The target is a DUF1934 domain-containing protein from Paenibacillaceae: MNHKQGVTITLESKQDGESIALTYSGEWFIKENSFYIRYAEQTELGEVRNLLRYEHQMLSHSRKGAVNSEQIYALGIRRSGYYDNKVVKFELDAHTSELLLLHNDEVMMDELPTKLPFTLEWTYDLFVGEQLTGQFSNRLIIQEG

The starting binder is an antibody Fv: VH: QVQLVQSGAEVKKPGSSVKVSCKASGGIRDPFFISWVRQAPGQGLEWMGWIDIKDGSTNYAQKFQGRVIITADESSNTAYMELNSLKSEDTAVYYCAKSELLFIFDLFGRVVMVLDIWGQGTMVTVSS VL: DIVLTQTPLSLPVSLGDQASISCRSSQSLLYRYGIDPLHWYLQKPGQSPKLLIYKRNKRFSGVPDRFSGSGSGTDFTLKISRVEAEDLGVYFCSQEQERLRNTFGAGTKLELK

Backbone model:
């Protein structure tokens, strides 16, 4: 496939003063005005296929499989999504306060990355039924596979 | 502030059924789950199951599958627990509790459920 | 189902003592994220249970900092650095699988000597 590249994905997440990092093998590709990152993870409930799409200061995260979910992170905006793990299903909202795309430690303005490595960072408040459940800061580092 | 108020104590004969109510009041928000937990005299806690008030979906502990029926009336924000074929061993205080969903690192999609608000308990005595 | 085993079942103390309560799981609770879904409840005499600690080591709102949780995998501990009279009662550990089915330990009664 043209524009599709195997990558190493390092996903760092911070919540309530705790942090974790996991590494995946996946794919990165550019289509029209977006880039996409795709990877699979194995969970206790089964496989979950992840698709991230970035465009114009908006990040969407779709999960399919043992967990089905969709969430949109739009800077300064509260967006509705959903979560369904086949046991419980509910709506959740994310209000995003930071969304940054970086290359060589510099913020990229209105451009898509053309070279690896690059980093995507975002911070948001997550709500379940209007209740704040926490603040999350994520850092996604994409490197040559 | 959410509060849970349960129906009053009951005395039942072996082989009969009991139905305990749990009315929620205050800031009720979706999703809203009610768990049922019992405690025999001088014993520990036993989780029986939960219900989602909004859609009526349930999850039962293996021990109680087939004997317990958990239902809800969304319009009154009331959950019910019915236990059938009562035996003396079913003598216990029956609690309802609000189950709160929490994420462990949202990006990884793991939820947990804690029992953060409890009703006052309903004593059910099974004796001949 | 996962079985939680608490020790001791009864813990006599004097006020001001440090107390330590153990909870052991029949299967590891450690998921690949390193945060164990183990919770602690306190039931004071004549009262309903109340949430004390969640997600292994997080204190619930209003819980004093003399309470701490620790452990990983199969072995978990609740510590009270200085026991006060309002801490007396029965402590239960709890967990849920990803299918959100709770189980409880048998309880540890914290009581005066």
């Amino acid at each position: 496939m043209n524009h599709k590249q195997g990558v190493t994905i390092t996903l760092e997440s911070k919540q309530d003063g705790e942090s974790i990092a996991l590494t995946y093998s996946g794919e990165w590709f550019i289509k029209e005005n977006s880039f996409y990152i795709r990877y699979a993870e194995q969970t206790e409930l089964g496989e979950v296929r992840n698709l991230l799409r970035y465009e114009h200061q908006m990040l969407s995260h779709s999960r399919k499989g043992a967990v089905n979910s969709e969430q949109i992170y739009a800077l300064g905006i509260r967006r509705s999504g959903y979560y369904d793990n086949k046991v419980v299903k509910f709506e959740l909202d994310a209000h995003t306060s930071e969304l940054l795309l970086l290359h060589n430690d510099e913020v990229m303005m209105d451009e898509l990355p053309t070279k690896l490595p690059f980093t995507l960072e975002w911070t948001y408040d997550l709500f379940v039924g209007e209740q704040l459940t926490g603040q999350f800061s994520n850092r996604l580092i994409i490197q040559e596979g | 502030q959410v509060q849970l108020v349960q129906s009053g104590a009951e005395v039942k004969k072996p082989g009969s059924s009991v139905k305990v109510s749990c009315k929620a009041s205050g800031g009720i928000r979706d999703p809203f789950f009610i768990s049922w937990v019992r405690q025999a005299p001088g014993q520990g806690l036993e989780w029986m199951g939960w219900i989602d008030i909004k859609d009526g979906s349930t999850n039962y502990a293996q021990k109680f599958q087939g004997r317990v029926i958990i239902t809800a009336d969304e319009s009154s924000n009331t959950a019910y627990m019915e236990l059938n074929s009562l035996k003396s061993e079913d003598t216990a205080v029956y609690y309802c509790a609000k189950s709160e969903l929490l994420f462990i690192f949202d990006l990884f999609g793991r939820v947990v459920m804690v029992l953060d608000i409890w009703g006052q308990g309903t004593m059910v005595t099974v004796s001949s | 189902d996962i079985v939680l085993t608490q020790t001791p079942l009864s813990l006599p103390v004097s006020l001001g003592d440090q107390a330590s309560i153990s909870c052991r799981s029949s299967q590891s609770l450690l998921y690949r994220y390193g945060i164990d879904p183990l919770h602690w409840y306190l039931q004071k005499p004549g009262q309903s249970p109340k949430l004390l600690i969640y997600k292994r080591n997080k204190r619930f709102s209003g819980v004093p900092d003399r309470f701490s949780g620790s452990g990983s995998g199969t072995d978990f501990t609740l510590k009270i650095s200085r026991v006060e009279a309002e801490d007396l009662g029965v402590y239960f550990c709890s967990q849920e699988q990803e299918r959100l089915r709770n189980t409880f330990g048998a309880g540890t009664k914290l009581e005066l000597k």

The site consists mostly of β-strands. The antibody's long CDR-H3 loop lies against hydrophobic target residues such as Leu11, Ile20, Phe90 and Leu126, and hydrogen-bonds to others, including Arg63 and Tyr124. Neighbouring antibody loops meet the target's Val87 and Val88 and its acidic Glu18, Glu41 and Glu44. Residues are numbered sequentially along each chain, not by an antibody scheme.

Each round makes one or more swaps in the template, the best design so far. However plausible they seem, all structures and binding effects here are computed predictions, not measurements.

In round 1, heavy-chain Pro31→Asp + Ile104→Gln is predicted to be unfavorable for binding. Heavy-chain Pro31, in CDR-H1, rests against target Phe90 and Val128, whereas aspartate only grazes Val128. In CDR-H3, position 104 just brushes target Gln15 with either side chain. Putting a charge against a nonpolar patch is the likelier cost, though the swaps are not tested apart. The starting design remains the template.

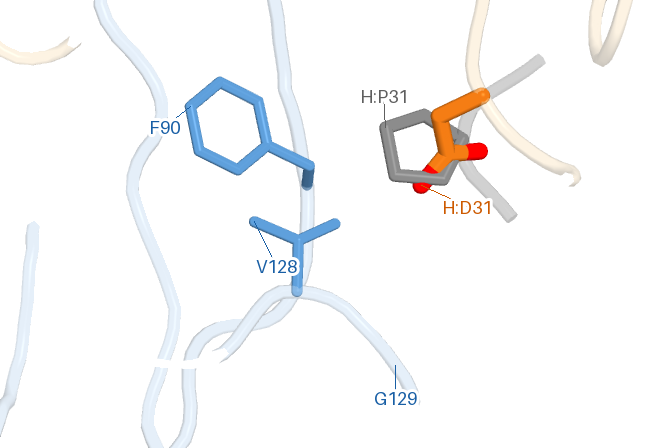
Heavy-chain Pro31→Asp, with the old side chain in gray, the new one in orange, and target Phe90, Val128 and Gly129 in blue. Each close-up shows one of several predicted models, with close polar atoms joined by dashes; some don't hold up in repeat predictions, and the text doesn't count them.

In round 2, introducing heavy-chain Phe108→Met + light-chain Glu98→Asp is expected to leave binding about the same. Methionine, in CDR-H3, keeps the ring's contacts with target Ile20 and Leu22 but gives up Leu11. The shorter aspartate, in CDR-L3, withdraws from both target Leu45 and the like-charged Glu44. Lost packing and eased repulsion may offset each other. Neither swap is kept.

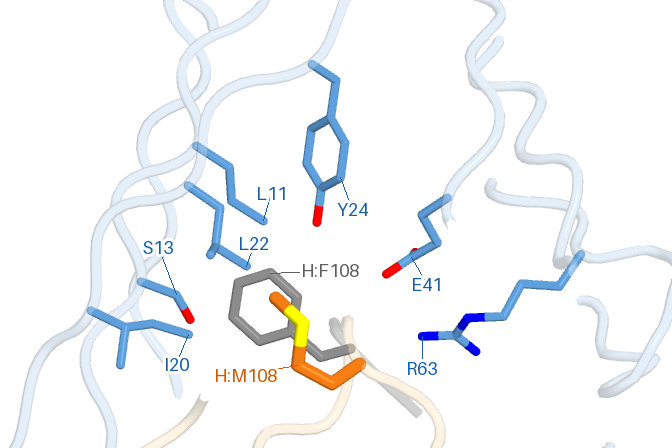
Heavy-chain Phe108→Met among target residues including Leu11, Ile20 and Leu22.

In round 3, light-chain Glu98→Pro improves predicted binding. Proline keeps the contact with target Leu45 while removing the negative charge beside target Glu44. It probably relieves repulsion without sacrificing packing, a combination aspartate does not offer. The gain comes even though heavy-chain Asp106 loses its hydrogen bond to target Tyr73. This design becomes the template.

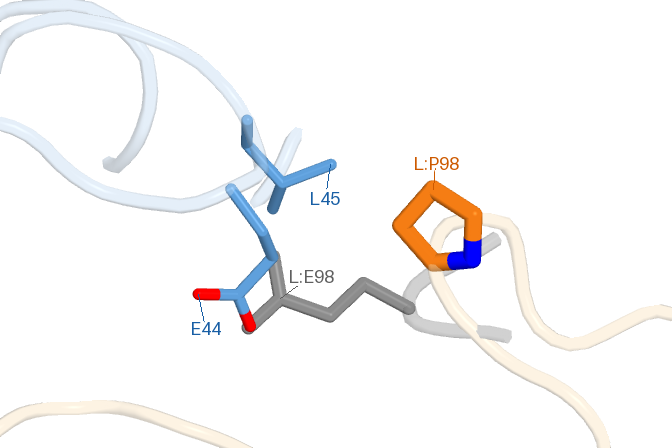
Light-chain Glu98→Pro beside target Glu44 and Leu45.

Once light-chain Leu100→Ile is made in round 4, the modelled interaction is undermined. Leucine at this CDR-L3 position spans target Val87 and Val88, but isoleucine reaches only Val88. Heavy-chain Phe103 also parts from target Tyr83. The two side chains are isomers, so shape is the likely issue: branching next to the backbone seems to suit this valine pair less well. The template keeps leucine.

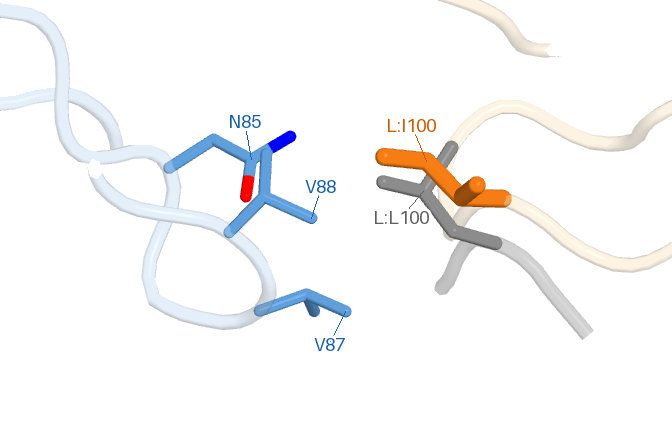
Light-chain Leu100→Ile with target Asn85, Val87 and Val88.

For round 5, heavy-chain Phe105→Gly + Gly109→Ser, the prediction is unfavorable. In CDR-H3, Phe105 covers a broad target surface that includes Ser13, Gln15 and Ile20, and glycine leaves almost none of that contact. Backbone hydrogen bonds vanish at both edited positions, from 105 to target Gln15 and from 109 to target Tyr83, as does the one between heavy-chain Asp106 and target Arg63. Removing the ring and crowding a glycine position could each unsettle the loop. Both swaps are dropped.

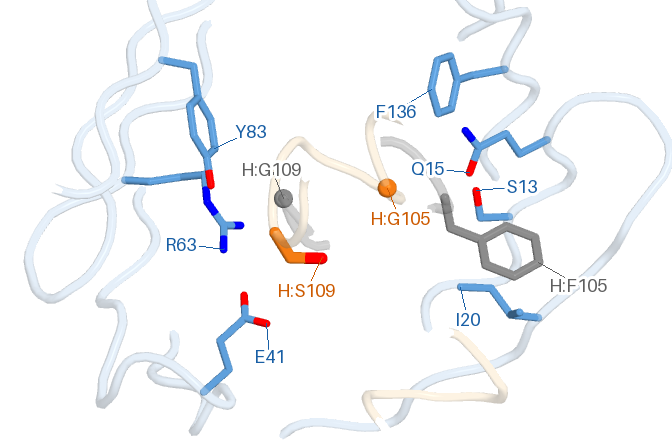
Heavy-chain Phe105→Gly + Gly109→Ser among target residues including Ser13, Gln15, Ile20, Arg63 and Tyr83.

Introducing light-chain Tyr31→Arg in round 6 is predicted to lower binding. In the template this CDR-L1 tyrosine only skims target Glu44. Arginine could in principle pair with that acid, yet it makes no lasting target contact. Heavy-chain contacts shift elsewhere, with Trp50 leaving target Val88 and Phe103 leaving target Tyr83, but nothing at the edited position explains the result. The template is unchanged.

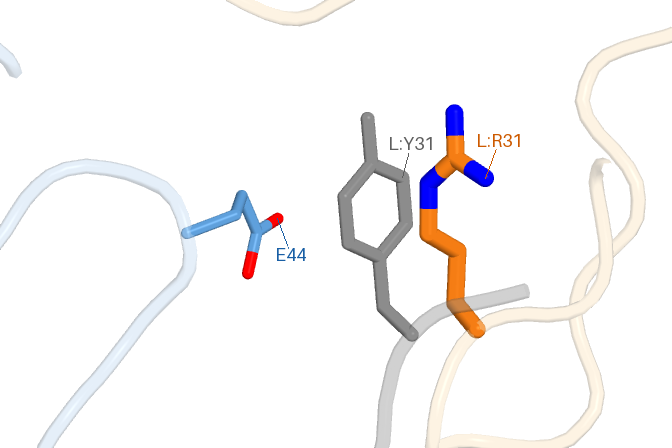
Light-chain Tyr31→Arg with target Glu44.

In round 7, light-chain Tyr33→Phe + Leu100→Pro greatly weakens predicted binding. In CDR-L1, Tyr33 leans on target Leu22 and hydrogen-bonds to target Glu41. Phenylalanine, lacking the hydroxyl, loses both and is left with a faint contact to target Ile20. Proline at light-chain 100 holds target Val87 but not Val88. Loosening two separate patches may account for the size of the drop, although each swap's share is unknown. Neither is carried forward.

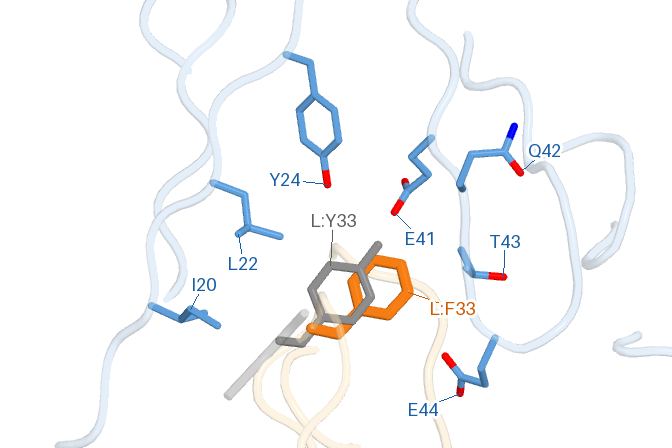
Light-chain Tyr33→Phe among target residues including Ile20, Leu22 and Glu41.

Once light-chain Gly34→Val + Leu100→Ile is made in round 8, the computed interaction is weaker. Valine, in CDR-L1, turns a glancing contact with target Ile20 into real packing. Isoleucine repeats its round 4 pattern, losing target Val87 as heavy-chain Phe103 loses target Tyr83. Whatever valine adds is apparently too little to compensate, and the template stands.

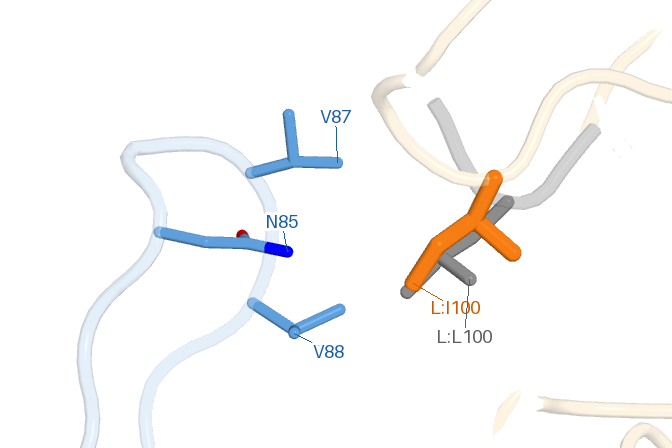
Light-chain Leu100→Ile beside target Asn85, Val87 and Val88.

In round 9, heavy-chain Arg29→Leu has essentially no predicted effect on binding. This CDR-H1 arginine lies against target Gln131 and hydrogen-bonds to it, while leucine finds no stable partner. The bond thus appears to be worth little, as is common where water competes for polar groups. The template retains arginine.

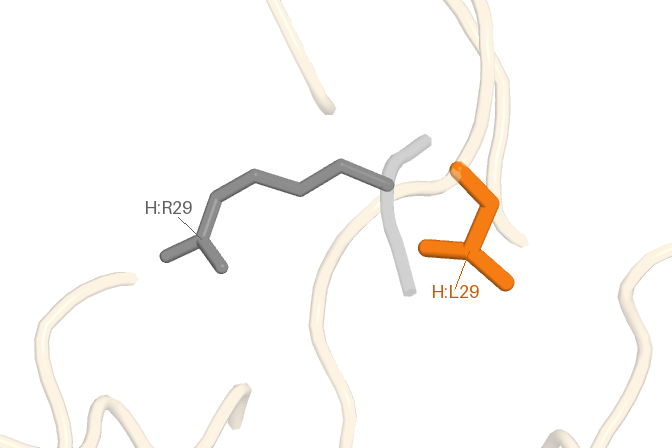
Heavy-chain Arg29→Leu, with the old binder laid onto the new pose and no target residue close enough to draw.

Introducing heavy-chain Leu101→Ile + light-chain Tyr31→Glu in round 10 is expected to raise binding. Isoleucine, in CDR-H3, meets target Phe90 as leucine does, and the glutamate has no persistent target contact. The larger change lies further along CDR-H3. Heavy-chain Phe103 moves from target Tyr83, Phe90 and Leu92 to target Gln15 and Phe136, while heavy-chain Ile104 settles against Phe90. This rearrangement may seat the loop better, but neither swap can be credited alone. Both enter the template.

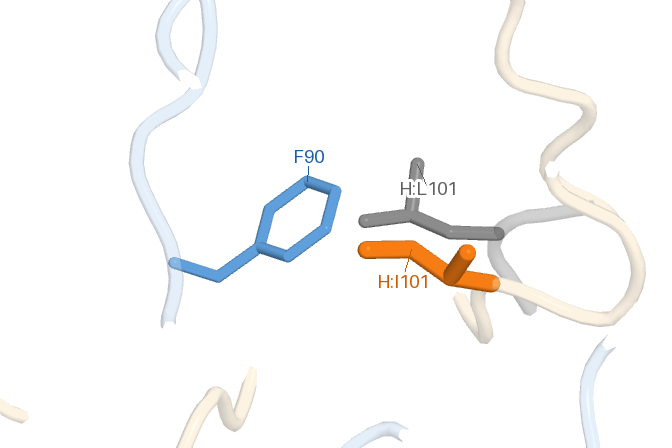
Heavy-chain Leu101→Ile beside target Phe90.

In round 11, heavy-chain Arg29→Ile weakens predicted binding. Arginine here only brushes target Glu130 and Gln131, whereas isoleucine sits against target Gly129 and Glu130. Meanwhile heavy-chain Phe103 returns to target Tyr83 and Phe90, and heavy-chain Ile104 loses target Phe90 and Leu92. Since leucine at position 29 is tolerated on the earlier template, the cost may lie in this CDR-H3 shift more than in losing arginine. The swap is discarded.

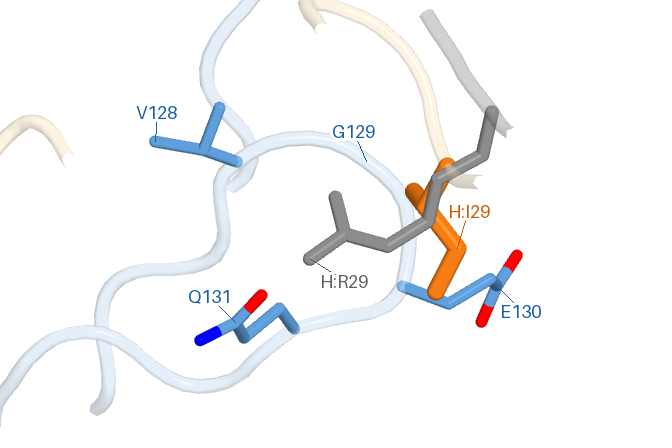
Heavy-chain Arg29→Ile with target Val128, Gly129, Glu130 and Gln131.

Once light-chain Lys58→Gln is made in round 12, the predicted interaction is undermined. The CDR-L2 lysine lies against target Asp16, while neutral glutamine scarcely reaches target Glu18. A positive charge probably suits this acidic edge better. Heavy-chain Phe103 also takes target Phe90 back from heavy-chain Ile104, so the cost may not be purely local. Lysine stays.

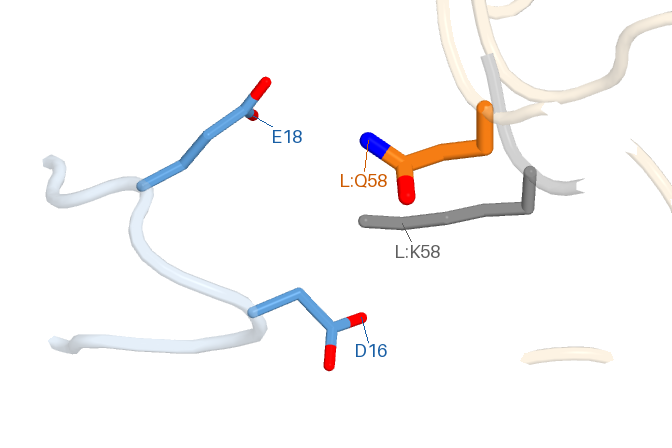
Light-chain Lys58→Gln with target Asp16 and Glu18.

For round 13, light-chain Tyr33→Phe + Leu100→Phe, the prediction is strongly unfavorable. Packing survives at both positions: light-chain Phe33 contacts target Ile20 and Leu22, and light-chain Phe100 covers target Asn85, Val87 and Val88. However, the hydrogen bond to target Glu41 is gone, and heavy-chain Ile104 again leaves target Phe90. This large drop and that of round 7 share the loss of the tyrosine hydroxyl, which suggests that it matters, though each also alters light-chain Leu100. The template is unchanged.

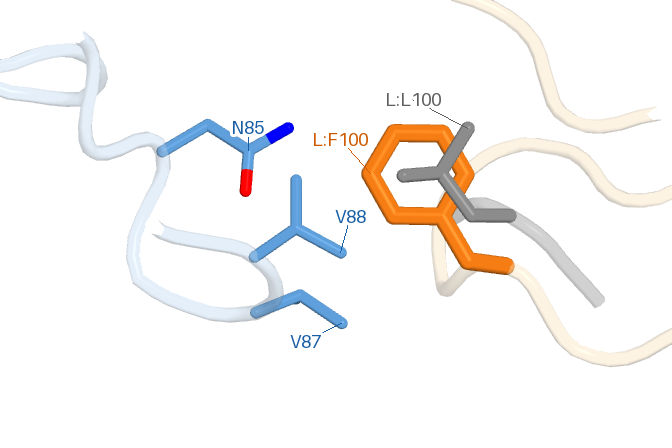
Light-chain Leu100→Phe beside target Asn85, Val87 and Val88.

Introducing heavy-chain Ile104→Val in round 14 is predicted to raise binding. Valine is one carbon smaller, yet it keeps the contacts with target Phe90, Leu92, Leu126 and Thr133, along with the backbone-to-backbone hydrogen bond to Thr133. Heavy-chain Ile101 now also reaches target Val128. The smaller side chain may let the loop settle more comfortably, although its own contacts do not explain the gain. Valine joins the template.

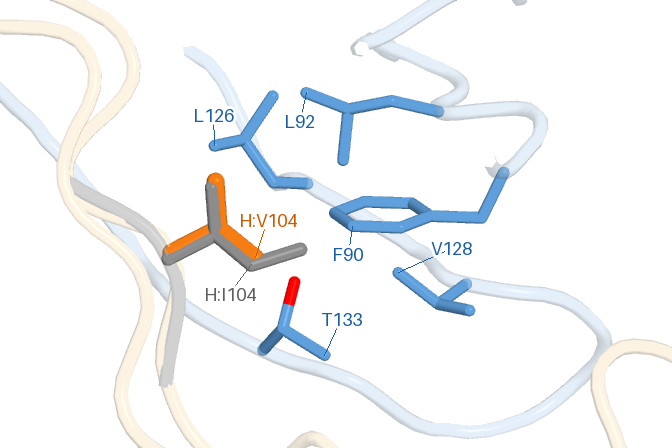
Heavy-chain Ile104→Val among target Phe90, Leu92, Leu126, Val128 and Thr133.

In round 15, heavy-chain Asp106→Pro weakens modelled binding. In this template the CDR-H3 aspartate hydrogen-bonds to target Tyr73 and Tyr124 and makes a backbone hydrogen bond with target Arg63. Proline touches target Leu126 and Phe136 but forms none of those bonds, and heavy-chain Ile101 and Phe103 also shift. Nonpolar contact seems a poor substitute for this polar network. The swap is not kept.

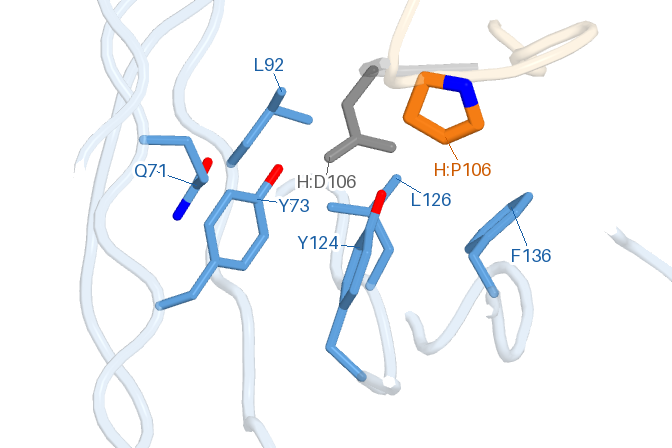
Heavy-chain Asp106→Pro among target residues including Tyr73, Tyr124, Leu126 and Phe136.

The best design overall comes from round 14 and carries heavy-chain Leu101→Ile + Ile104→Val and light-chain Tyr31→Glu + Glu98→Pro. It is predicted to bind far better than the starting antibody, and its interface is modelled with confidence.

Its sequence is: VH: QVQLVQSGAEVKKPGSSVKVSCKASGGIRDPFFISWVRQAPGQGLEWMGWIDIKDGSTNYAQKFQGRVIITADESSNTAYMELNSLKSEDTAVYYCAKSEILFVFDLFGRVVMVLDIWGQGTMVTVSS VL: DIVLTQTPLSLPVSLGDQASISCRSSQSLLERYGIDPLHWYLQKPGQSPKLLIYKRNKRFSGVPDRFSGSGSGTDFTLKISRVEAEDLGVYFCSQEQPRLRNTFGAGTKLELK

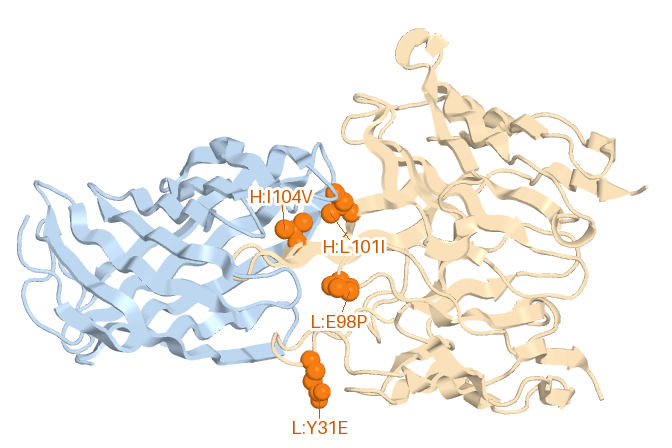
The whole final complex, with the target in pale blue, the binder in pale orange, and side chains that differ from the start as orange spheres.

Against this target, the predictions favor a largely hydrophobic CDR-H3 with well-placed polar anchors. Compact branched side chains at heavy-chain 101 and 104 cover the patch around target Phe90, with valine preferred to isoleucine at 104. Heavy-chain Phe103, Phe105, Leu107 and Phe108 supply larger nonpolar surfaces, though methionine may serve at 108. Heavy-chain Asp106 and Gly109 provide hydrogen bonds, and heavy-chain Arg110 pairs with target Glu44.

Around that core, the predictions favor light-chain Leu100 against target Val87 and Val88, heavy-chain Pro31 against target Phe90 and Val128, and light-chain Tyr33 bonded to target Glu41. They also favor a positive light-chain Lys58 near target Asp16 and an uncharged light-chain Pro98 near target Glu44. Glutamate at light-chain 31 belongs to a favored pair of swaps and arginine there is disfavored, though neither holds a target contact.

The modelled results argue against putting an acid next to target Glu44 or on the Phe90 patch, reshaping light-chain Leu100, or stripping away rings and hydrogen-bonding groups that anchor the loops, although some of this evidence comes only from paired swaps. They also caution against judging a swap by its own contacts: extra packing at the rim can come with weaker predicted binding when heavy-chain 104 slips off target Phe90.